# Side-chain replacements in a minibinder against ribosomal protein S18-alanine N-acetyltransferase

The target was ribosomal protein S18-alanine N-acetyltransferase from Chloroflexota.

Target sequence: MLTPPPPYRLRAMQLADLDQVLAIDRLAFPTPAKAGLYTYELTENPLAAYQVLLAGAPLVGYAGFWMLGDEAHVSTIATHPDWRGRGLGELLLLNLLYLAGDRAATLATLEVRRGNHVAQALYAKLAFEIVGERPRYYRDTGDDALILTVALSDAYYAHILAQARAALYARLAAGQRRRHL

Starting binder: MSEDDYIPMTEEKRKELLEKLRELREELKKMPDTKINRMIMKLIEILFEDAEDGSDVFMIMQRIDLVEKLMKMQ

Computed backbone of the complex, before any changes:
């Protein structure tokens, strides 16, 4: 689990976090959030792992993945809309990739809408590569789902993660100094 | 998945998701009664409720994909 610069803190999601998690969902997604799914994934699904990101007191983001064999499948990454643009999505993703490695994952994978260029840029920054697609996965728009993977067991990948972490930590620390001035 | 992957629930999409969930449930009933398969069945029932209740379609579709992968590994 990563230890980012203050005021940021990462930890496992707990049932007590769900009110704040659902509040983020309502802001980030137009549909009402559903507590039952998260309750199930926290208490009854040993394959799922969820993390929350705090900025001092408030919960400002969360992310989760499933372990399927030796593969980490990233399920959700969300940031509070008022906290976007600060690299917090990258922080959440980096934390998941390190946690997946700690669980002996050899590969991380996810799916992203072809039209979601912001998310794709983040994944490319962390060396995810397109390995396939599901044509017309999003039938309402006809948009494809891109299947992205990264080999966590690649010896060079630990270096890529360490470099991205160092750069992100420096960015986060510099941002806080400006806000306190 | 990110918040930018949101897909609005429509009546057509709801029917599609419910049909897929019925198919998965029937396939799972033919599989061994294991702790993992009981866990999957419970998730499928939650996804039924979420699809009826108008949850984020992308989140439901992603869980369906994970269930399919997990069932194939069994």
């Amino acid at each position: 689990m990563l230890t980012p610069p203050p005021p940021y803190r990462l930890r496992a999601m707990q049932l007590a976090d769900l009110d704040q998690v659902l509040a983020i969902d309502r802001l980030a997604f137009p549909t009402p959030a559903k507590a039952g799914l998260y309750t199930y994934e926290l208490t009854e699904n040993p394959l799922a792992a969820y993390q929350v990101l705090l900025a001092g007191a408030p919960l400002v983001g969360y992310a989760g993945f499933w372990m399927l064999g030796d593969e980490a499948h990233v399920s959700t990454i969300a940031t509070h809309p008022d906290w976007r643009g600060r690299g917090l999505g990258e922080l959440l993703l980096l934390n998941l990739l390190y946690l997946a490695g700690d669980r002996a994952a050899t590969l991380a994978t996810l799916e992203v809408r072809r039209g979601n260029h912001v998310a794709q840029a983040l994944y490319a920054k962390l060396a995810f590569e397109i390995v396939g697609e599901r044509p017309r996965y999003y039938r309402d728009t006809g948009d494809d789902a891109l299947i992205l993977t990264v080999a966590l067991s690649d010896a060079y990948y630990a270096h890529i993660l360490a470099q991205a972490r160092a750069a992100l930590y420096a960015r986060l620390a510099a941002g806080q100094r400006r806000r306190h001035l | 998945m990110s918040e930018d992957d949101y897909i609005p629930m429509t009546e057509e999409k709801r029917k599609e998701l419910l049909e897929k969930l019925r198919e998965l449930r029937e396939e799972l009933k033919k599989m061994p009664d294991t702790k993992i398969n009981r866990m999957i069945m419970k998730l499928i029932e939650i996804l039924f409720e979420d699809a009826e209740d108008g949850s984020d379609v992308f989140m439901i579709m992603q869980r369906i994909d994970l269930v399919e992968k997990l069932m194939k590994m069994q």

All structures here, and all gains, losses and ties in affinity, were computed rather than measured.

## The binder's N-terminal loop and position 63

E3S+I7V+M39I was expected to reduce affinity relative to the starting design, the initial reference. In the binder's N-terminal loop, Ser3 gave up glutamate's salt bridge to target Arg84 and hydrogen bond to Thr79, while Val7 still lay against target Tyr138. In helix 2, the shorter, branched Ile39 kept its backbone hydrogen bond but, of target Tyr40, Asn45 and Pro46, packed only against the proline. Either loss could have mattered.

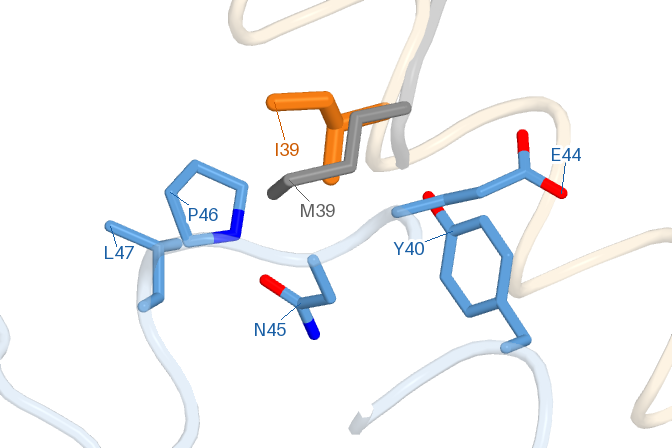
M39I near target Tyr40, Asn45 and Pro46, with the old side chain gray, the new one orange and target residues blue. These views use one predicted model apiece and draw its polar contacts as dashes; some don't hold up in repeat predictions, and the text doesn't count them.

With D5Q+R63Q, the modelled interface deteriorated. Binder Arg63, in helix 3, had formed a salt bridge with target Glu41 and a hydrogen bond with Tyr50; neutral glutamine merely rested against target Leu37. The loop replacement at position 5 moved a hydrogen bond from target Asn116 to Tyr138.

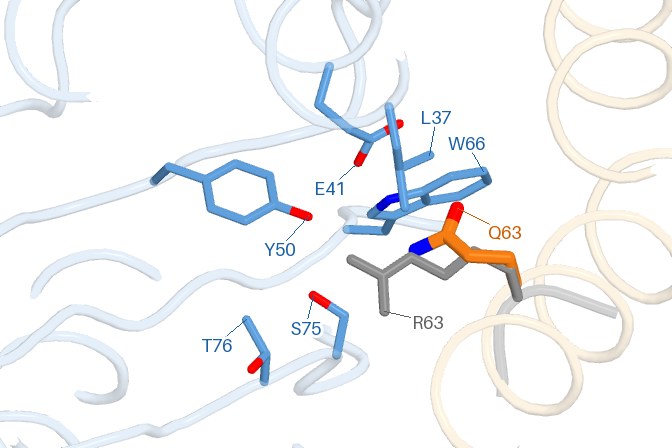
R63Q with target Leu37, Glu41 and Tyr50.

P8V+Q62W+R63I left predicted affinity about the same, so the reference stayed. Binder position 8 only grazed target Asp140 before and after. In helix 3, Trp62 spread across target Trp66, His73, Val74 and Ser75, and Ile63 traded arginine's polar bonds for contact with target Leu37 and Trp66. The added nonpolar packing may have offset the missing salt bridge.

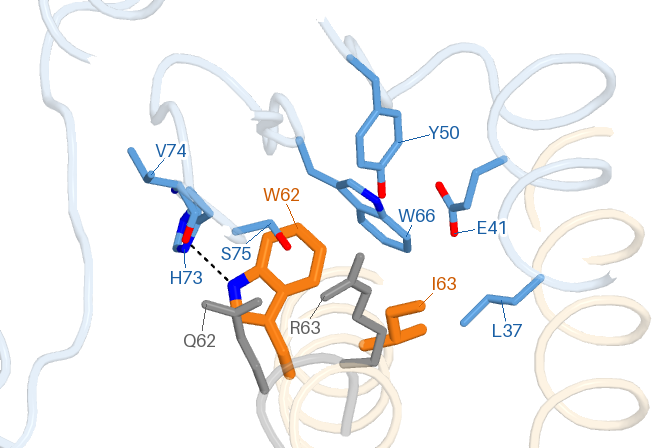
Q62W and R63I among target Leu37, Glu41, Trp66, His73 and Ser75.

R63Q alone was expected to reduce affinity. Binder Gln63 again lost the bonds to target Glu41 and Tyr50 and met only Leu37. Glutamine probably offered neither the charge to pair with the glutamate nor enough nonpolar surface to compensate.

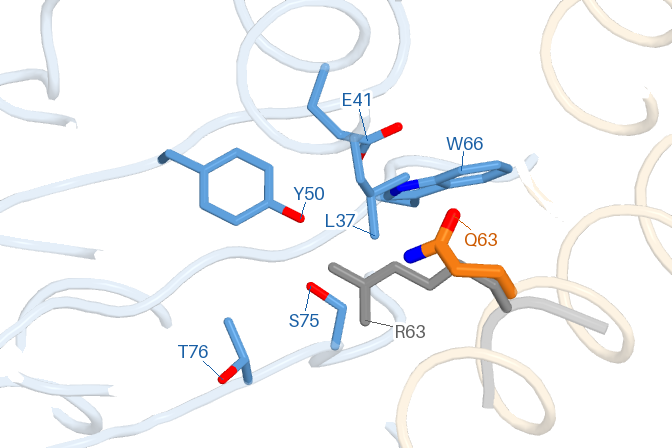
R63Q beside target Leu37, Glu41, Tyr50 and Trp66.

The modelled interface improved with D4G, which became the reference. Binder Asp4 had only brushed target Asn116, whereas Gly4 made a backbone hydrogen bond to target Arg113. Binder Asp5 also settled against target Val112 and binder Asp65 bonded to target Tyr137, although binder Glu3 lost its bond to target Thr79. Glycine's conformational freedom plausibly let the loop fit more closely.

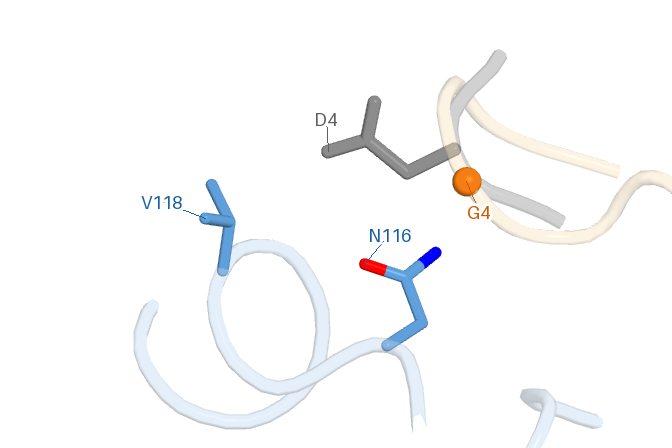
D4G near target Asn116 and Val118.

## Binder helices 2 and 3 and the connecting loop

D53E made no appreciable difference to predicted affinity and was not kept. Both acids at this helix 2 position formed a salt bridge with target Lys34. The longer glutamate also packed against the lysine, apparently adding little to the charge pair.

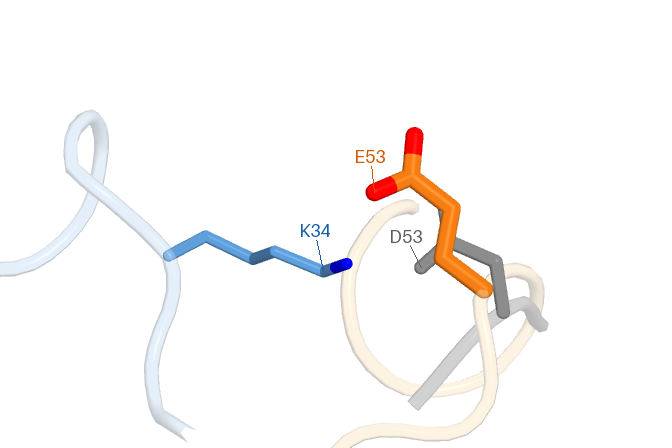
D53E facing target Lys34.

For S55D+M59L+L66F, the modelled interface deteriorated sharply, and no reliable binding arrangement emerged. In the reference, binder Ser55 had skirted target Thr31 from the connecting loop, while helix 3 had set Met59 against target Leu37 and Leu66 against target Trp66 and His73. A bulky phenylalanine might have crowded that aromatic patch, but the other replacements could equally have been responsible.

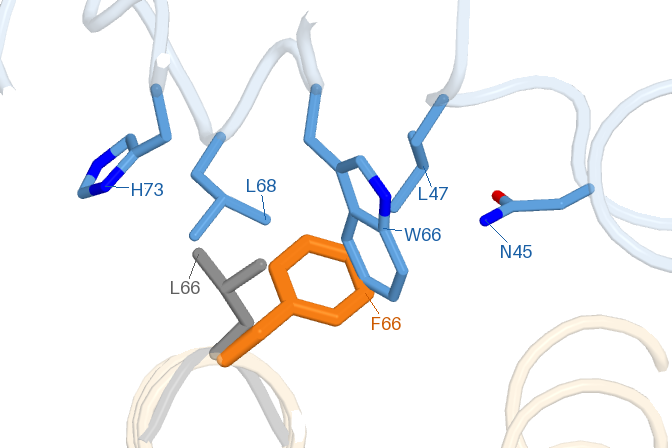
L66F laid onto the earlier design's pose, near target Trp66, Leu68 and His73.

Predicted affinity held steady with P8I+S55G+D56N, and the reference was retained. Binder Ile8 and Gly55 made only glancing contacts, while Asn56 gained a hydrogen bond to the backbone of target Thr31. These loop positions lay at the edge of the interface, where a new hydrogen bond may do little more than replace one to water.

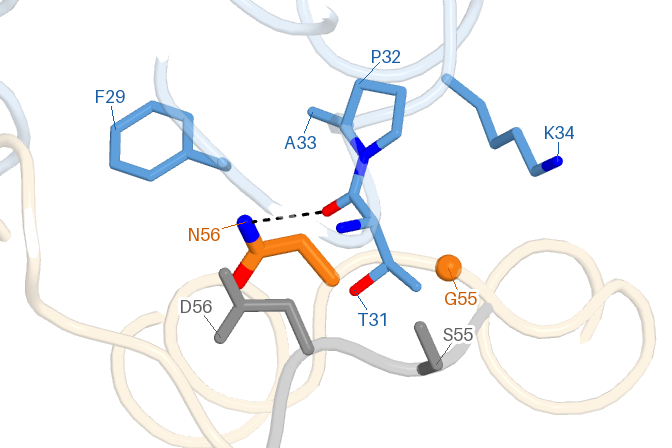
D56N and S55G beside target Thr31, Pro32 and Lys34.

## The binder's N-terminus and helical contact face

E3L was likewise expected to leave affinity essentially unchanged and was set aside. Binder Leu3 abandoned the salt bridge with target Arg84, packed against target Ile77, Gly89, Ala119 and Leu122, and made a backbone hydrogen bond to Asn116. Meanwhile, binder Met1 lost its contact with target Phe29 and its backbone pairing with Ser75 and Ile77. One way of anchoring the terminus seemed to have replaced another.

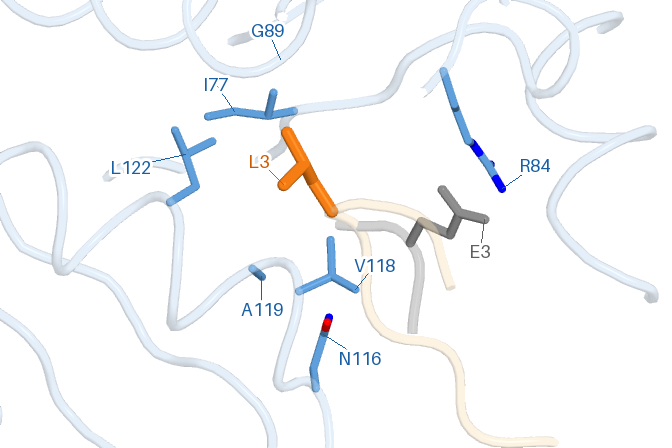
E3L among target Ile77, Arg84, Ala119 and Leu122.

A large drop in affinity was predicted for L43S+M61F+E68Q, which could not be placed on the target with confidence. Binder Leu43, in helix 2, had packed against target Tyr40 and Trp66, a job for which small, polar serine is poorly suited. In helix 3, Met61 had contacted target Arg136 and Tyr137, while Glu68 had no consistent partner. Losing the leucine was a plausible cause, though it was not isolated.

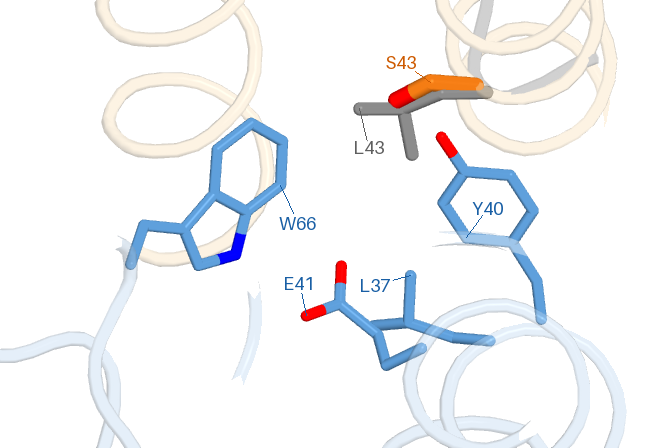
L43S laid onto the earlier design's pose, near target Tyr40 and Trp66.

The modelled interface deteriorated greatly with L66I+L70R+M73Q, all in helix 3. Contacts largely persisted: binder Ile66 met target Trp66, His73 and Leu68, Arg70 lay against target Leu47 and Leu68, and Gln73 added a hydrogen bond to that Leu68 backbone. Binder Lys69 did lose contact with target His73. The likelier problem was chemistry, since charged and polar groups now covered leucines, where shedding water is costly.

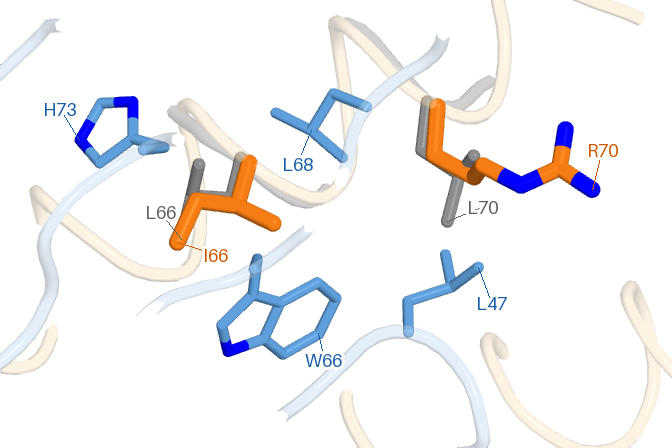
L66I and L70R against target Leu47, Trp66, Leu68 and His73.

F58P was expected to reduce affinity. The ring of binder Phe58, in helix 3, had rested on target Glu111 and Val112, whereas proline touched Tyr138 instead. The N-terminal loop suffered too, with Ser2 losing its hydrogen bond to target Asn116 and Asp5 its contact with target Val112. The ring may therefore have both covered the target strand and supported that loop.

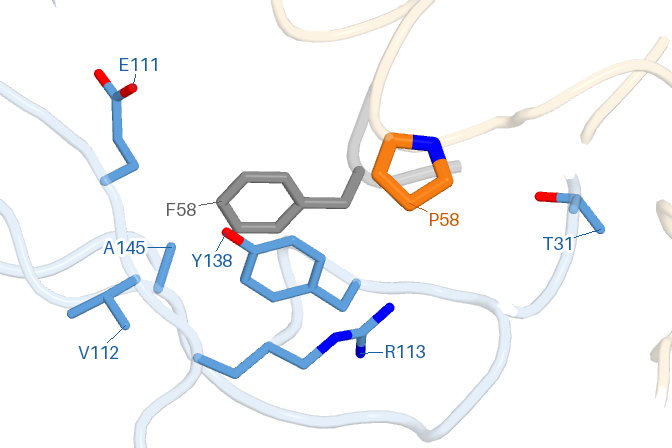
F58P near target Glu111, Val112 and Tyr138.

Y6W+L43H+Q62R also lowered predicted affinity. Binder Trp6 added packing against target Phe29 and a backbone bond to Arg113. Binder Arg62 gained a salt bridge to target Glu111 but lost glutamine's contacts with Ser75, and binder His43 kept leucine's partners, target Tyr40 and Trp66. The contacts did not readily explain the decline, although a polar imidazole may have suited that aromatic surface less well.

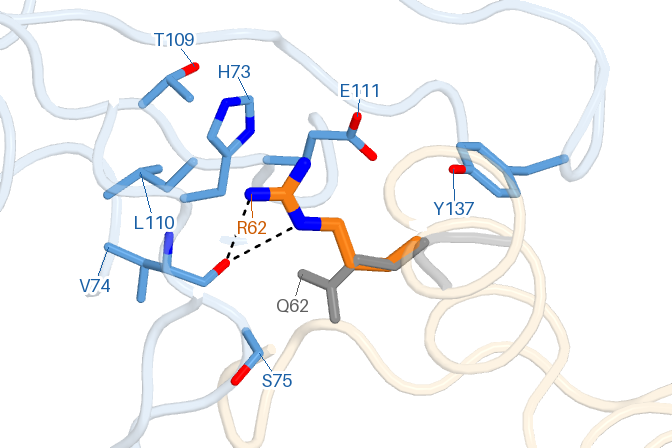
Q62R near target Val74, Ser75 and Glu111.

## Binder helix 3 and the neighbouring loops

S55A+R63F was expected to enhance affinity, and this mutant became the reference. Binder Ala55 only lightly touched target Thr31 and Pro32. Binder Phe63 gave up the bonds to target Glu41 and Tyr50 and packed against Leu37 and Trp66, while binder Phe58 gained contact with target Arg113. Alongside the glutamine and isoleucine mutants, this suggested that enough nonpolar surface could replace arginine's salt bridge, though Ala55 may have contributed.

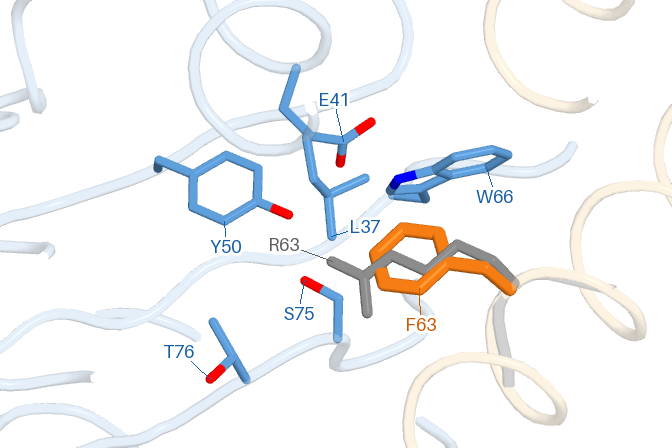
R63F with target Leu37, Glu41, Tyr50 and Trp66.

The modelled interface deteriorated on introducing E3R. Binder Glu3 had paired with target Arg84 and, in this reference, hydrogen-bonded to Thr79 and Asn116; arginine only grazed target Ala78. Binder Met1 also lost its backbone bonds to target Ser75, Thr76 and Ile77. Repulsion from target Arg84 probably dislodged the terminus, and unlike leucine, arginine found no substitute packing.

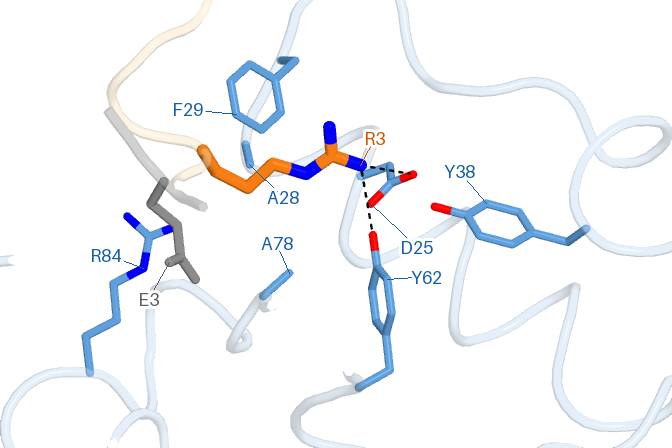
E3R near target Phe29, Ala78 and Arg84.

D50L+D56N+Q62V improved the modelled interface and was carried forward as the reference. In helix 2, binder Asp50 had hardly reached target Leu37, whereas Leu50 packed against target Lys34, whose long hydrocarbon stem can suit a nonpolar partner. Binder Asn56 and Val62 had looser contact with target Thr31 and Ser75, respectively, than their predecessors. Leu50 was a plausible contributor, as was the removal of negative charge, but no mutant separated these effects.

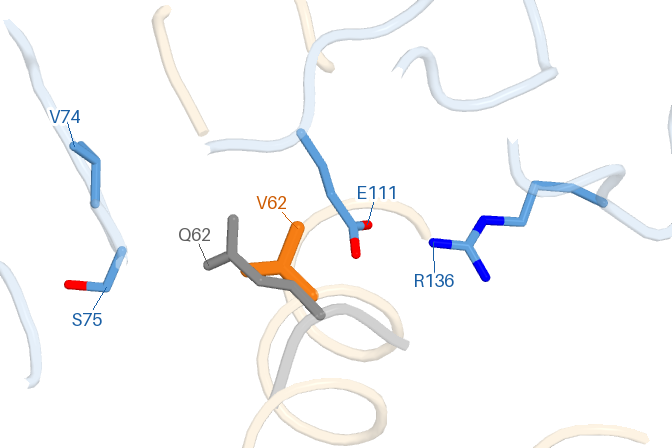
Q62V beside target Val74, Ser75 and Glu111.

G54K+A55P+F58V was expected to reduce affinity severely. The binder adopted a different pose, in which none of the replaced residues kept a consistent target contact. Binder Gly54 and Ala55 had skimmed target Thr31 and Pro32, and Phe58 had covered target Glu111, Val112, Arg113 and Ala145. Removing the ring while restricting the connecting loop's backbone may have undone the fit.

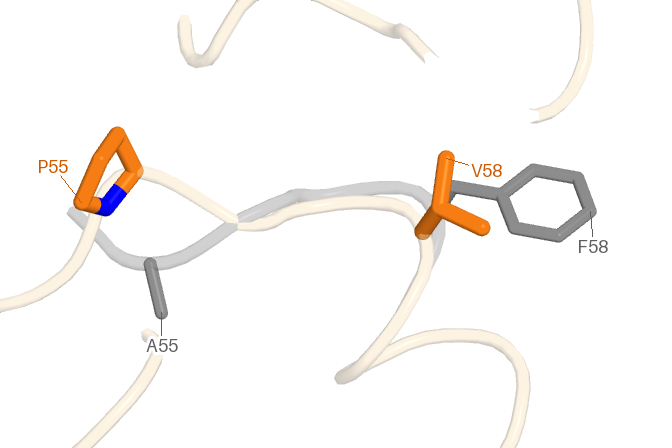
F58V and A55P with the old binder laid onto the new pose, where no target residue is close enough to be drawn.

## What the target wants from a binder

The best design combined D4G+D50L+S55A+D56N+Q62V+R63F. Its interface was confidently modelled, and its predicted affinity was far better than that of the start.

Final binder: MSEGDYIPMTEEKRKELLEKLRELREELKKMPDTKINRMIMKLIEILFELAEDGANVFMIMVFIDLVEKLMKMQ

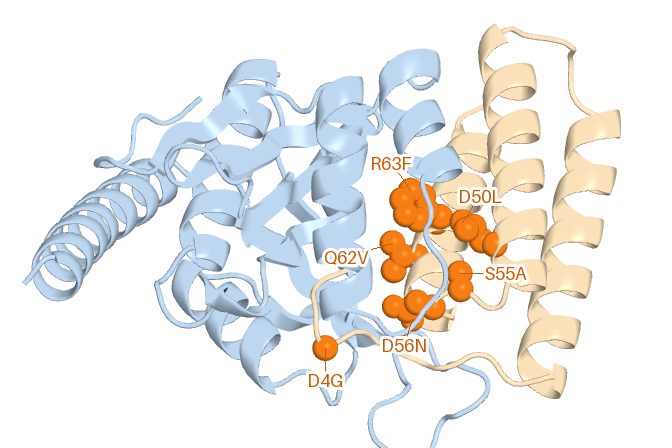
The final complex, with the target pale blue, the binder pale orange and side chains that differ from the start as orange spheres.

The predictions favored a nonpolar helical face. Binder Met39, Leu43, Ile46 and Phe63 covered the target patch around Leu37, Tyr40 and Trp66, while binder Leu66, Leu70 and Met73 continued across target Trp66, His73, Leu47 and Leu68. Binder Phe58 supplied a broad ring against target residues 111 to 113, and Leu50 rested on target Lys34. Most of these preferences were inferred from combined replacements or from contacts alone.

At the N-terminus, the models favored a flexible Gly4, with Met1 pairing its backbone with target Ser75 and Ile77. Binder position 3 suited either glutamate facing target Arg84 or leucine packed nearby. At the rim, aspartate and glutamate served equally at position 53 opposite target Lys34, and small residues were tolerated at 55.

The clearest things to avoid, each predicted to be harmful on its own, were arginine at binder position 3, proline at 58 and glutamine at 63. Mutants that put polar or charged side chains at 43, 70 or 73, or proline in the connecting loop, also fared poorly in the predictions, always alongside other replacements.